The binder covered a mainly helical surface of 4a-hydroxytetrahydrobiopterin dehydratase from Sessilibacter corallicola, comprising the C-terminal helix, the tail beyond it and parts of nearby helices and loops. The binder was a 118-residue nanobody (VHH), numbered sequentially along its chain rather than by an antibody scheme. All structures and outcomes were model predictions, and none was tested experimentally.

Target sequence: MSQYSQMNERDIDQELSRLIGWIKIESEGIAKLEKVFSYRDYQQAVQSAQRVADLADEHNHHPLLIIEWGKLTVQWWTHSANGLSETDFNLARATDDLLFVPQ

Starting nanobody: QVQLQESGGGLVQPGGSLRLSCAASGSTSSIFSMGWYRQVPGKERELVATIRSDGGARFADSARGRFTISRGNAKNTVYLQMNNLKPEDTAVYYCWSLSLGKPVTDTWGQGTQVTVSS

Predicted complex (target, then binder):
Amino acid sequence: MSQYSQMNERDIDQELSRLIGWIKIESEGIAKLEKVFSYRDYQQAVQSAQRVADLADEHNHHPLLIIEWGKLTVQWWTHSANGLSETDFNLARATDDLLFVPQ
Amino acid sequence: QVQLQESGGGLVQPGGSLRLSCAASGSTSSIFSMGWYRQVPGKERELVATIRSDGGARFADSARGRFTISRGNAKNTVYLQMNNLKPEDTAVYYCWSLSLGKPVTDTWGQGTQVTVSS
Repeated sequence: MSQYSQMNERDIDQELSRLIGWIKIESEGIAKLEKVFSYRDYQQAVQSAQRVADLADEHNHHPLLIIEWGKLTVQWWTHSANGLSETDFNLARATDDLLFVPQ
Repeated sequence: QVQLQESGGGLVQPGGSLRLSCAASGSTSSIFSMGWYRQVPGKERELVATIRSDGGARFADSARGRFTISRGNAKNTVYLQMNNLKPEDTAVYYCWSLSLGKPVTDTWGQGTQVTVSS
């Protein structure tokens, strides 16, 4: 079973239920995972984006990252699947754990 | 490959406590985080808590304040301390691990039943 194969809708719904704050979006007919992370300023968002970029390079699977004042938007999807694969959900969970800051 | 073995489930009265443990074996060097999900029959698995290899812990709202998660000295074992248990905590609890190997993969344990009698 390929972790890069397009997932069916039932499996997508199941995996989404295991995430907090991620939503499924569709852009140009392609399903993607998206989450917005909030920060106190622009530099915190930049630093967080760098950590996700390092994760992406390590695994040769790259997200869309949008950096704004106090916000980082992360989108995961699998180009070869024209949509969502198991890898996208695993990297979403890695992103959550990577960017989490204990209070 | 990673293998996960849970223990510590059982029957407990409301207000009581249980400690779950999970031992990872196999290809453990790439484990990034471990944790616990739970599943009530007829519902999807839901997050309870995760802990990174550096000790950073994340909790679902339902667990915050009542549960704690920790790693053992060798960091291949994770513990979930559940206090002030309520009937709604009744579920099968699954150990979970995320490896940042190539590829990124997750692994699930077989589950251990927690029953809070009411």

Each candidate was built on, and compared with, the reference, meaning the best design up to that point. Substitutions always refer to the binder, and residues of the enzyme are marked as the target's.

The first candidate carried W96Y in CDR3, where tryptophan lay against target R93. Following this substitution, the nanobody was predicted to bind more tightly, and it became the reference. Y96 kept the packing and added a hydrogen bond to the arginine, suggesting that a smaller ring with a hydroxyl suited the site. The backbone of binder L100 also bonded to target H59, while binder Y37 and W108 lost contact with target R18.

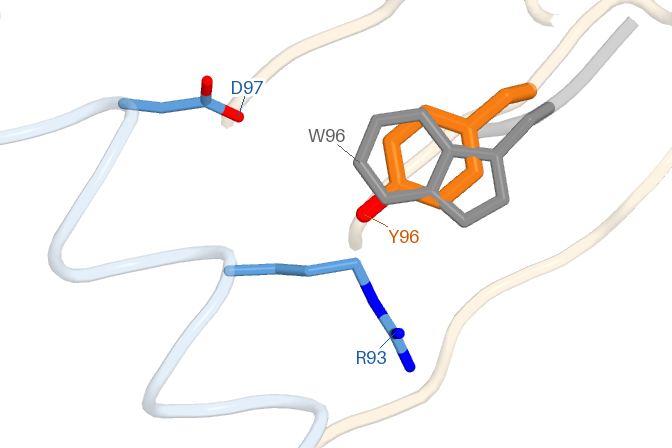
W96Y is shown beside target R93 and D97, with the old side chain in gray, the new one in orange and target residues in blue. Here and below, any dashes link polar atoms that lie close in one sampled model; the text counts only contacts that most of the models share.

F32Y/A57T/R58L altered CDR1 and CDR2. F32 had rested on target A94, D97 and L98, and A57 had grazed target F100. R58 had lain along target D96 and F100 and formed a salt bridge with target D97. Predicted binding worsened greatly, and the complex could not be modelled reliably. Removing a positive charge beside the aspartates was a plausible cause, although the three effects could not be separated.

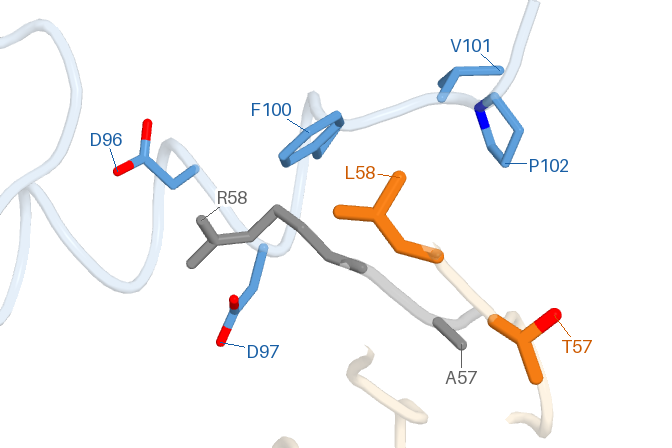
R58L and A57T are shown near target D96, D97, F100 and P102.

L98S replaced a CDR3 leucine seated on target N90, R93 and A94. The resulting nanobody was computed to be a far looser binder than the reference, with no dependable placement on the target. Serine was probably too small and polar to cover this stretch of helix as leucine had.

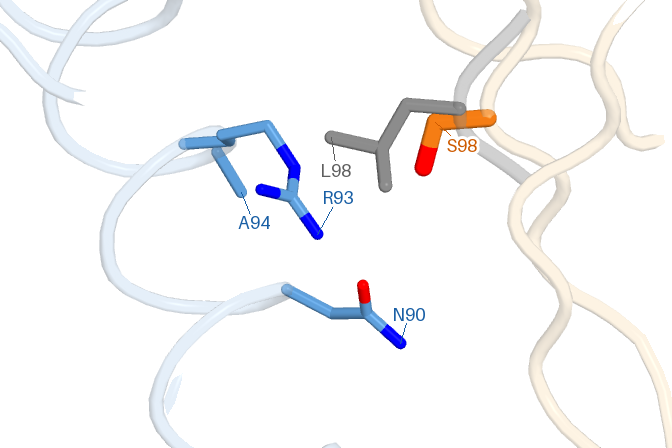
L98S is overlaid on the reference pose beside target N90, R93 and A94.

R58G removed the CDR2 side chain that engaged target D96, D97 and F100. In the predictions, this appeared to compromise binding. G58 only brushed target F100, and binder Y96 moved its hydrogen bond from target R93 to D97. That rearrangement apparently did not compensate for losing the arginine's charge and long packing surface.

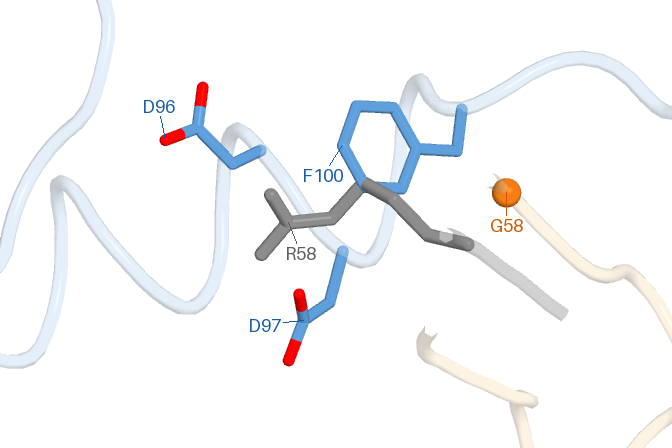
R58G is shown with target D96, D97 and F100.

F59W/G101N/V104I changed one CDR2 and two CDR3 positions. F59 had no persistent contact, and G101 hardly reached target H59. V104 lay on target H59 and N90, with backbone hydrogen bonds to target Q3 and N90. The variant was predicted to be better able to bind and was adopted as the reference. W59 reached target F100 and P102 in the tail, N101 made a backbone hydrogen bond to target H59, and I104 extended to target L91. Binder R58 also gained a salt bridge with target D96. Added nonpolar contact was a likely benefit, but no single substitution could be credited.

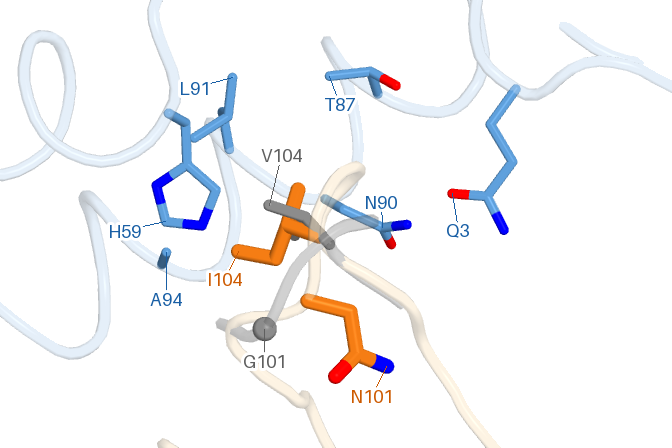
V104I and G101N are shown among target Q3, H59, N90 and L91.

In F32V/T50L, the original phenylalanine covered target A94 and L98, and the CDR2 threonine was hydrogen-bonded to target D97. With both replaced, the nanobody was expected to bind far less tightly, and no convincing complex emerged. Valine offered less surface and leucine could not bond to the carboxylate, so either may have contributed.

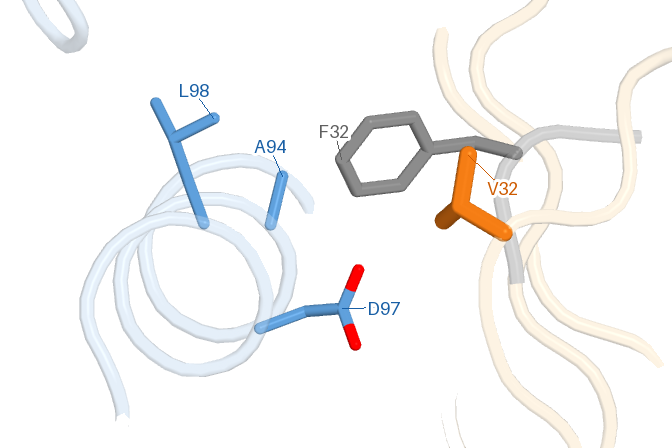
F32V is shown facing target A94, D97 and L98.

D106N neutralized a CDR3 aspartate that touched target N90 and formed a salt bridge with target R93. Modelled binding fell sharply. N106 made little contact with either residue, and binder W59 lost its hold on the target's tail. The asparagine seemed to give up the ion pair without supplying another interaction at that site.

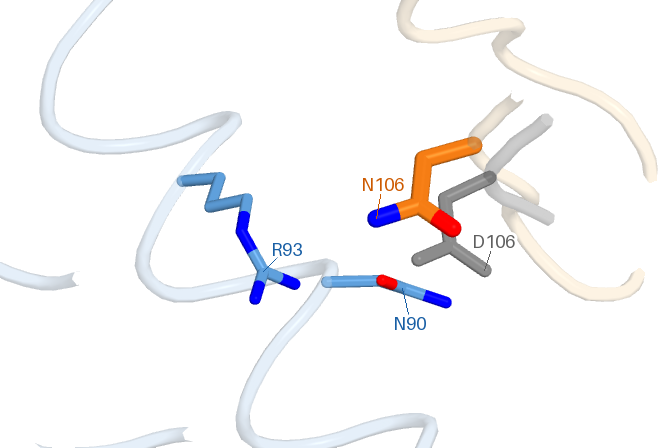
D106N is shown next to target N90 and R93.

P103K/D106S changed the same aspartate together with a CDR3 proline that lay against target Q3 and Y4. This candidate was computed to be a tighter binder and replaced the reference. K103 scarcely touched target Q3, but S106 hydrogen-bonded to target N90. The backbone of binder I104 regained its bond to target Q3, and binder E44 formed a salt bridge with target R18, whereas binder Y96 lost its bond to target R93. The salt bridge at position 106 was therefore dispensable in this setting. The short hydroxyl side chain, a loop freed from proline, or both may have improved the fit.

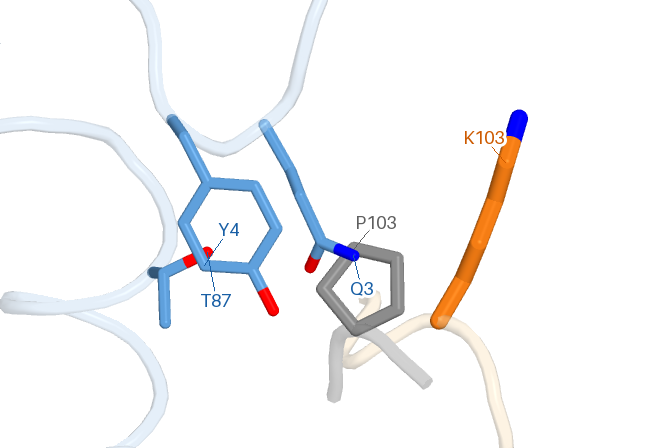
P103K is shown near target Q3, Y4 and T87.

R58S/L98V/S106E replaced the arginine paired with target D96 and D97, the leucine on target N90, R93 and A94, and the serine bonded to target N90. The calculations indicated severely compromised binding and left the pose uncertain. Shortening R58 or L98 had already been unfavorable, and any attraction between E106 and target R93 apparently failed to compensate.

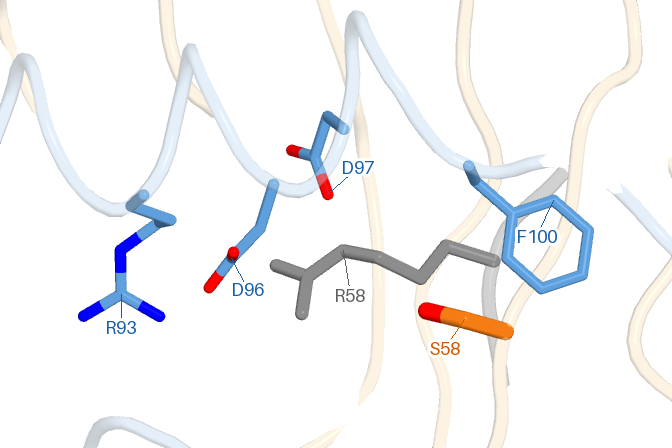
R58S is shown with target R93, D96, D97 and F100.

F32L/R52H/L98Q involved all three CDRs. F32 contacted target A94 and L98, while binder L98 lay on target N90, R93 and A94. R52 touched target D97 and L98 and bonded to the D97 backbone, despite the like charge of target R51 nearby. The variant was predicted to be much less able to bind and could not be placed with confidence. Reduced nonpolar cover of the helix and the shorter reach of histidine were both possible causes.

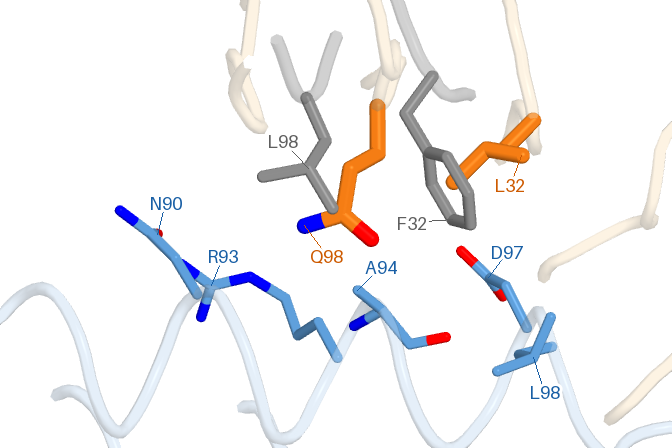
L98Q and F32L are shown along target N90, R93, A94, D97 and L98.

N101Y/I104H introduced rings into CDR3. N101 now only skimmed target H59, whereas I104 packed against target H59, N90 and L91. Following these substitutions, weaker binding was predicted. Y101 added little contact. H104 kept the backbone bonds to target Q3 and N90, but its side chain lay against target Q3 and T87 instead. Loss of the isoleucine's packing was the likelier explanation.

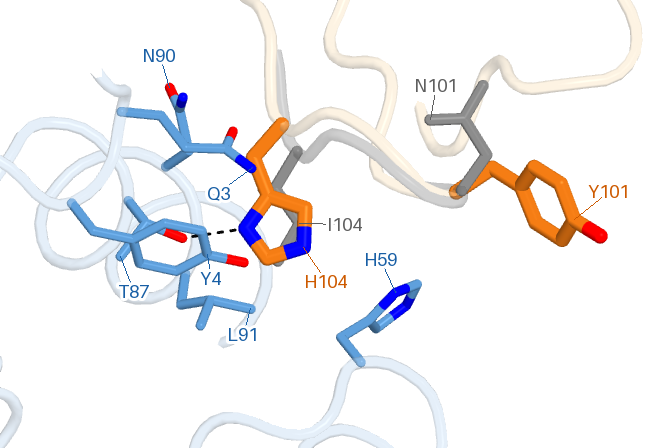
I104H and N101Y are shown with target Q3, H59, T87, N90 and L91.

F32L/I104L placed leucine at the site over target A94 and L98 and at the site among target H59, N90 and L91. Computed binding deteriorated markedly, and no reliable arrangement was obtained. Both positions had remained hydrophobic, which suggested that side-chain shape mattered at one or both.

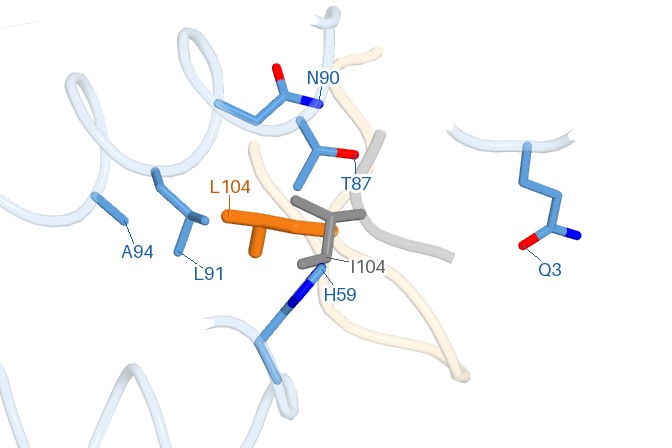
I104L is shown among target H59, N90, L91 and A94.

S33T/R58H/I104Y altered a CDR1 serine hydrogen-bonded to target D97, the arginine bridging target D96 and D97, and the isoleucine beside target L91. The product was predicted to be a much looser binder, and its orientation was unresolved. A largely neutral histidine would pair poorly with the aspartates, and tyrosine may have been too bulky. The effect of S33T itself remained unknown.

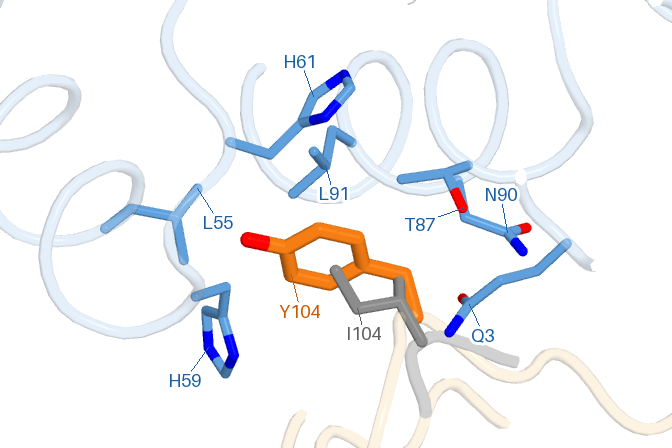
I104Y is superimposed on the reference pose near target L55, H59, N90 and L91.

L100F/K103R enlarged two CDR3 residues, a leucine resting on target H59 and a lysine at the fringe of target Q3. The pair appeared to weaken binding in the model. F100 of the binder spread across target L55, H59 and A94, and R103 met target Q3. However, binder F32 lost contact with target L98, and binder I104 lost its backbone bond to target Q3. The added bulk may have displaced more useful neighbors.

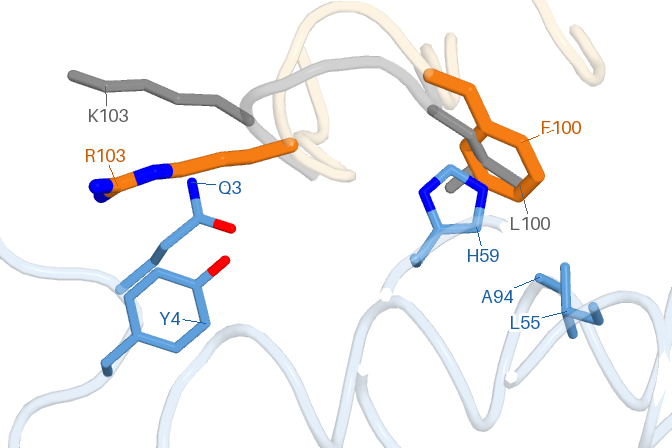
L100F and K103R are shown with target Q3, L55, H59 and A94.

N101G restored the starting residue at a CDR3 position only marginally in contact with target H59. This variant was expected to be better able to bind, and it became the reference. G101 was equally peripheral, and the salt bridge between binder E44 and target R18 disappeared, so the contacts did not explain the gain. Glycine may have eased the loop's conformation.

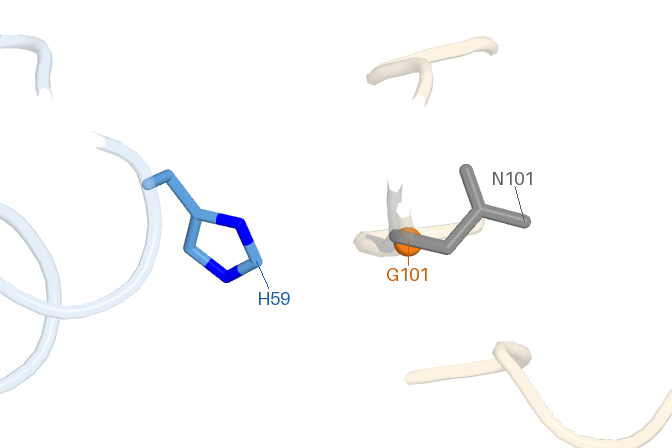
N101G is shown beside target H59.

S33I/T50L/R58K changed three partners of target D97, namely two hydrogen-bonding hydroxyl residues and the arginine that also engaged target D96 and F100. With these substitutions, far weaker binding was predicted, without a well-defined complex. Lysine preserved the charge, but isoleucine and leucine probably left the carboxylate short of hydrogen-bond donors.

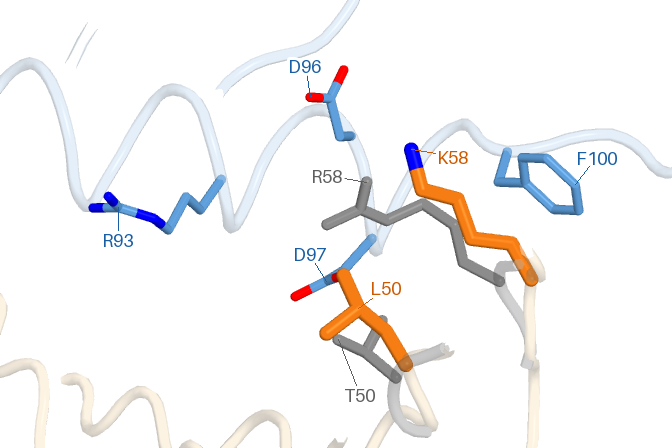
R58K and T50L are overlaid on the reference pose near target D96, D97 and F100.

F32V was then evaluated alone, at a point when the phenylalanine rested on target A94. Predicted binding worsened. V32 kept no lasting contact, presumably because it was too short to reach the helix. The loss was smaller than with F32V/T50L, hinting that T50L had added to that penalty, although the references differed.

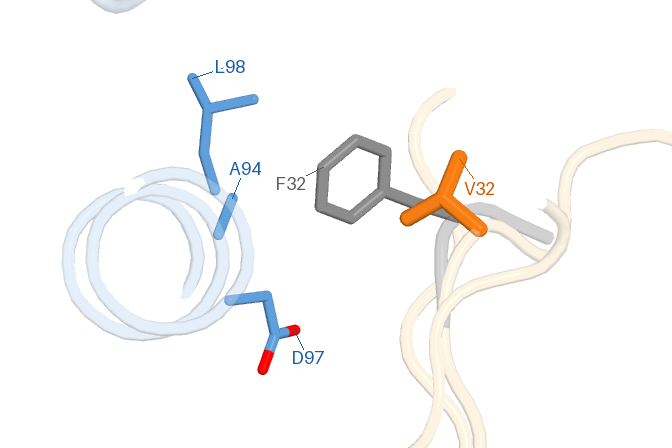
F32V is shown opposite target A94, D97 and L98.

R52V/Y96D/I104N replaced the arginine bonded to the backbone of target D97, the tyrosine against target R93 and the isoleucine on target H59, N90 and L91. This nanobody was modelled as a far looser binder, with no trustworthy pose. Any attraction between the new aspartate and target R93 was probably outweighed by the combined loss of packing and hydrogen bonding.

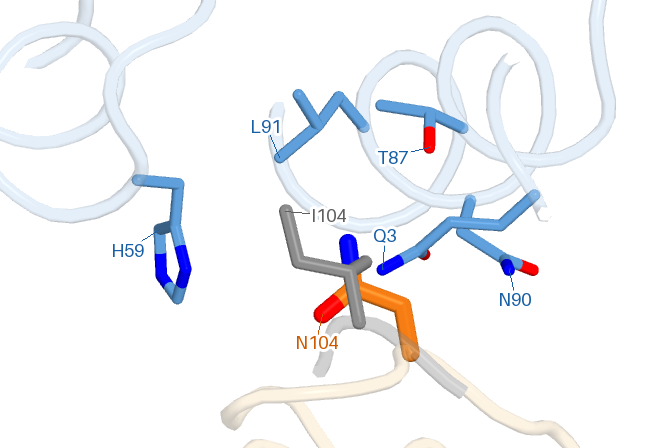
I104N is shown with target Q3, H59, N90 and L91.

R52K/R58N/K103E changed both CDR2 arginines at the target's D96 and D97 patch, along with the lysine near target Q3. The predictions pointed to heavily compromised binding. K52 still touched target D97 but lost the backbone bond and sat near the like-charged target R51. N58 retained only target F100, and E103 stayed peripheral. The lost arginine interactions were the most plausible cause.

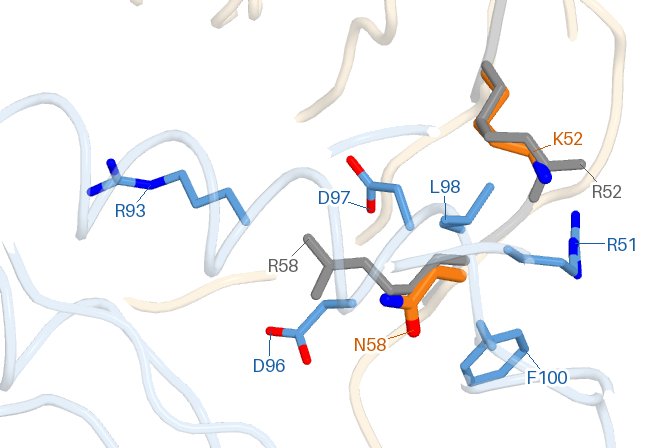
R58N and R52K are shown with target R51, D96, D97 and F100.

The best design overall was the reference obtained with N101G, which differed from the start by F59W/Y96-introducing W96Y/P103K/V104I/D106S. It was predicted to bind far better than the starting nanobody, and its interface was modelled with confidence.

Final nanobody: QVQLQESGGGLVQPGGSLRLSCAASGSTSSIFSMGWYRQVPGKERELVATIRSDGGARWADSARGRFTISRGNAKNTVYLQMNNLKPEDTAVYYCYSLSLGKKITSTWGQGTQVTVSS

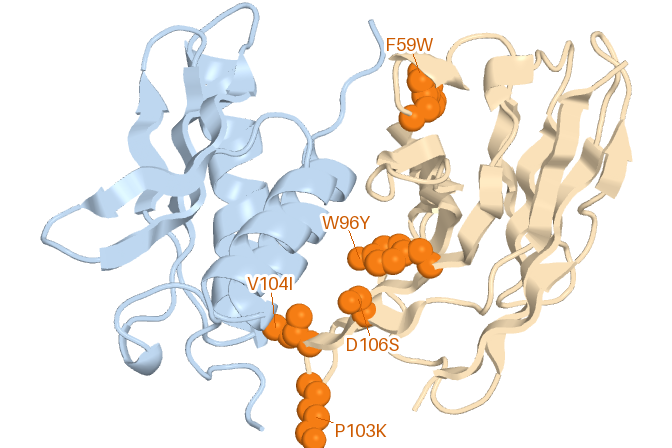
The final complex is shown with the target in pale blue, the binder in pale orange and the side chains that differ from the start as orange spheres.

The predictions favored a binder that met the target's C-terminal helix with both polar and nonpolar groups. Target D97 was surrounded by the hydroxyls of binder S33 and T50 and by arginines at 52 and 58, with R58 also pairing with target D96. The neighboring target N90, R93 and A94 were best covered by binder F32, Y96 and L98. At the edges, the preferred design placed binder W59 on target F100 and P102, L100 on target H59, and the β-branched I104 against target H59, N90 and L91. It also used a small hydroxyl residue at 106 to bond to target N90, and glycine at 101.

The predictions disfavored shortening binder F32, R58 or L98, and placing asparagine at 106. Evidence from combined substitutions also argued against nonpolar replacements for the partners of target D97, other side chains in place of I104, and extra bulk at binder positions 100 and 103.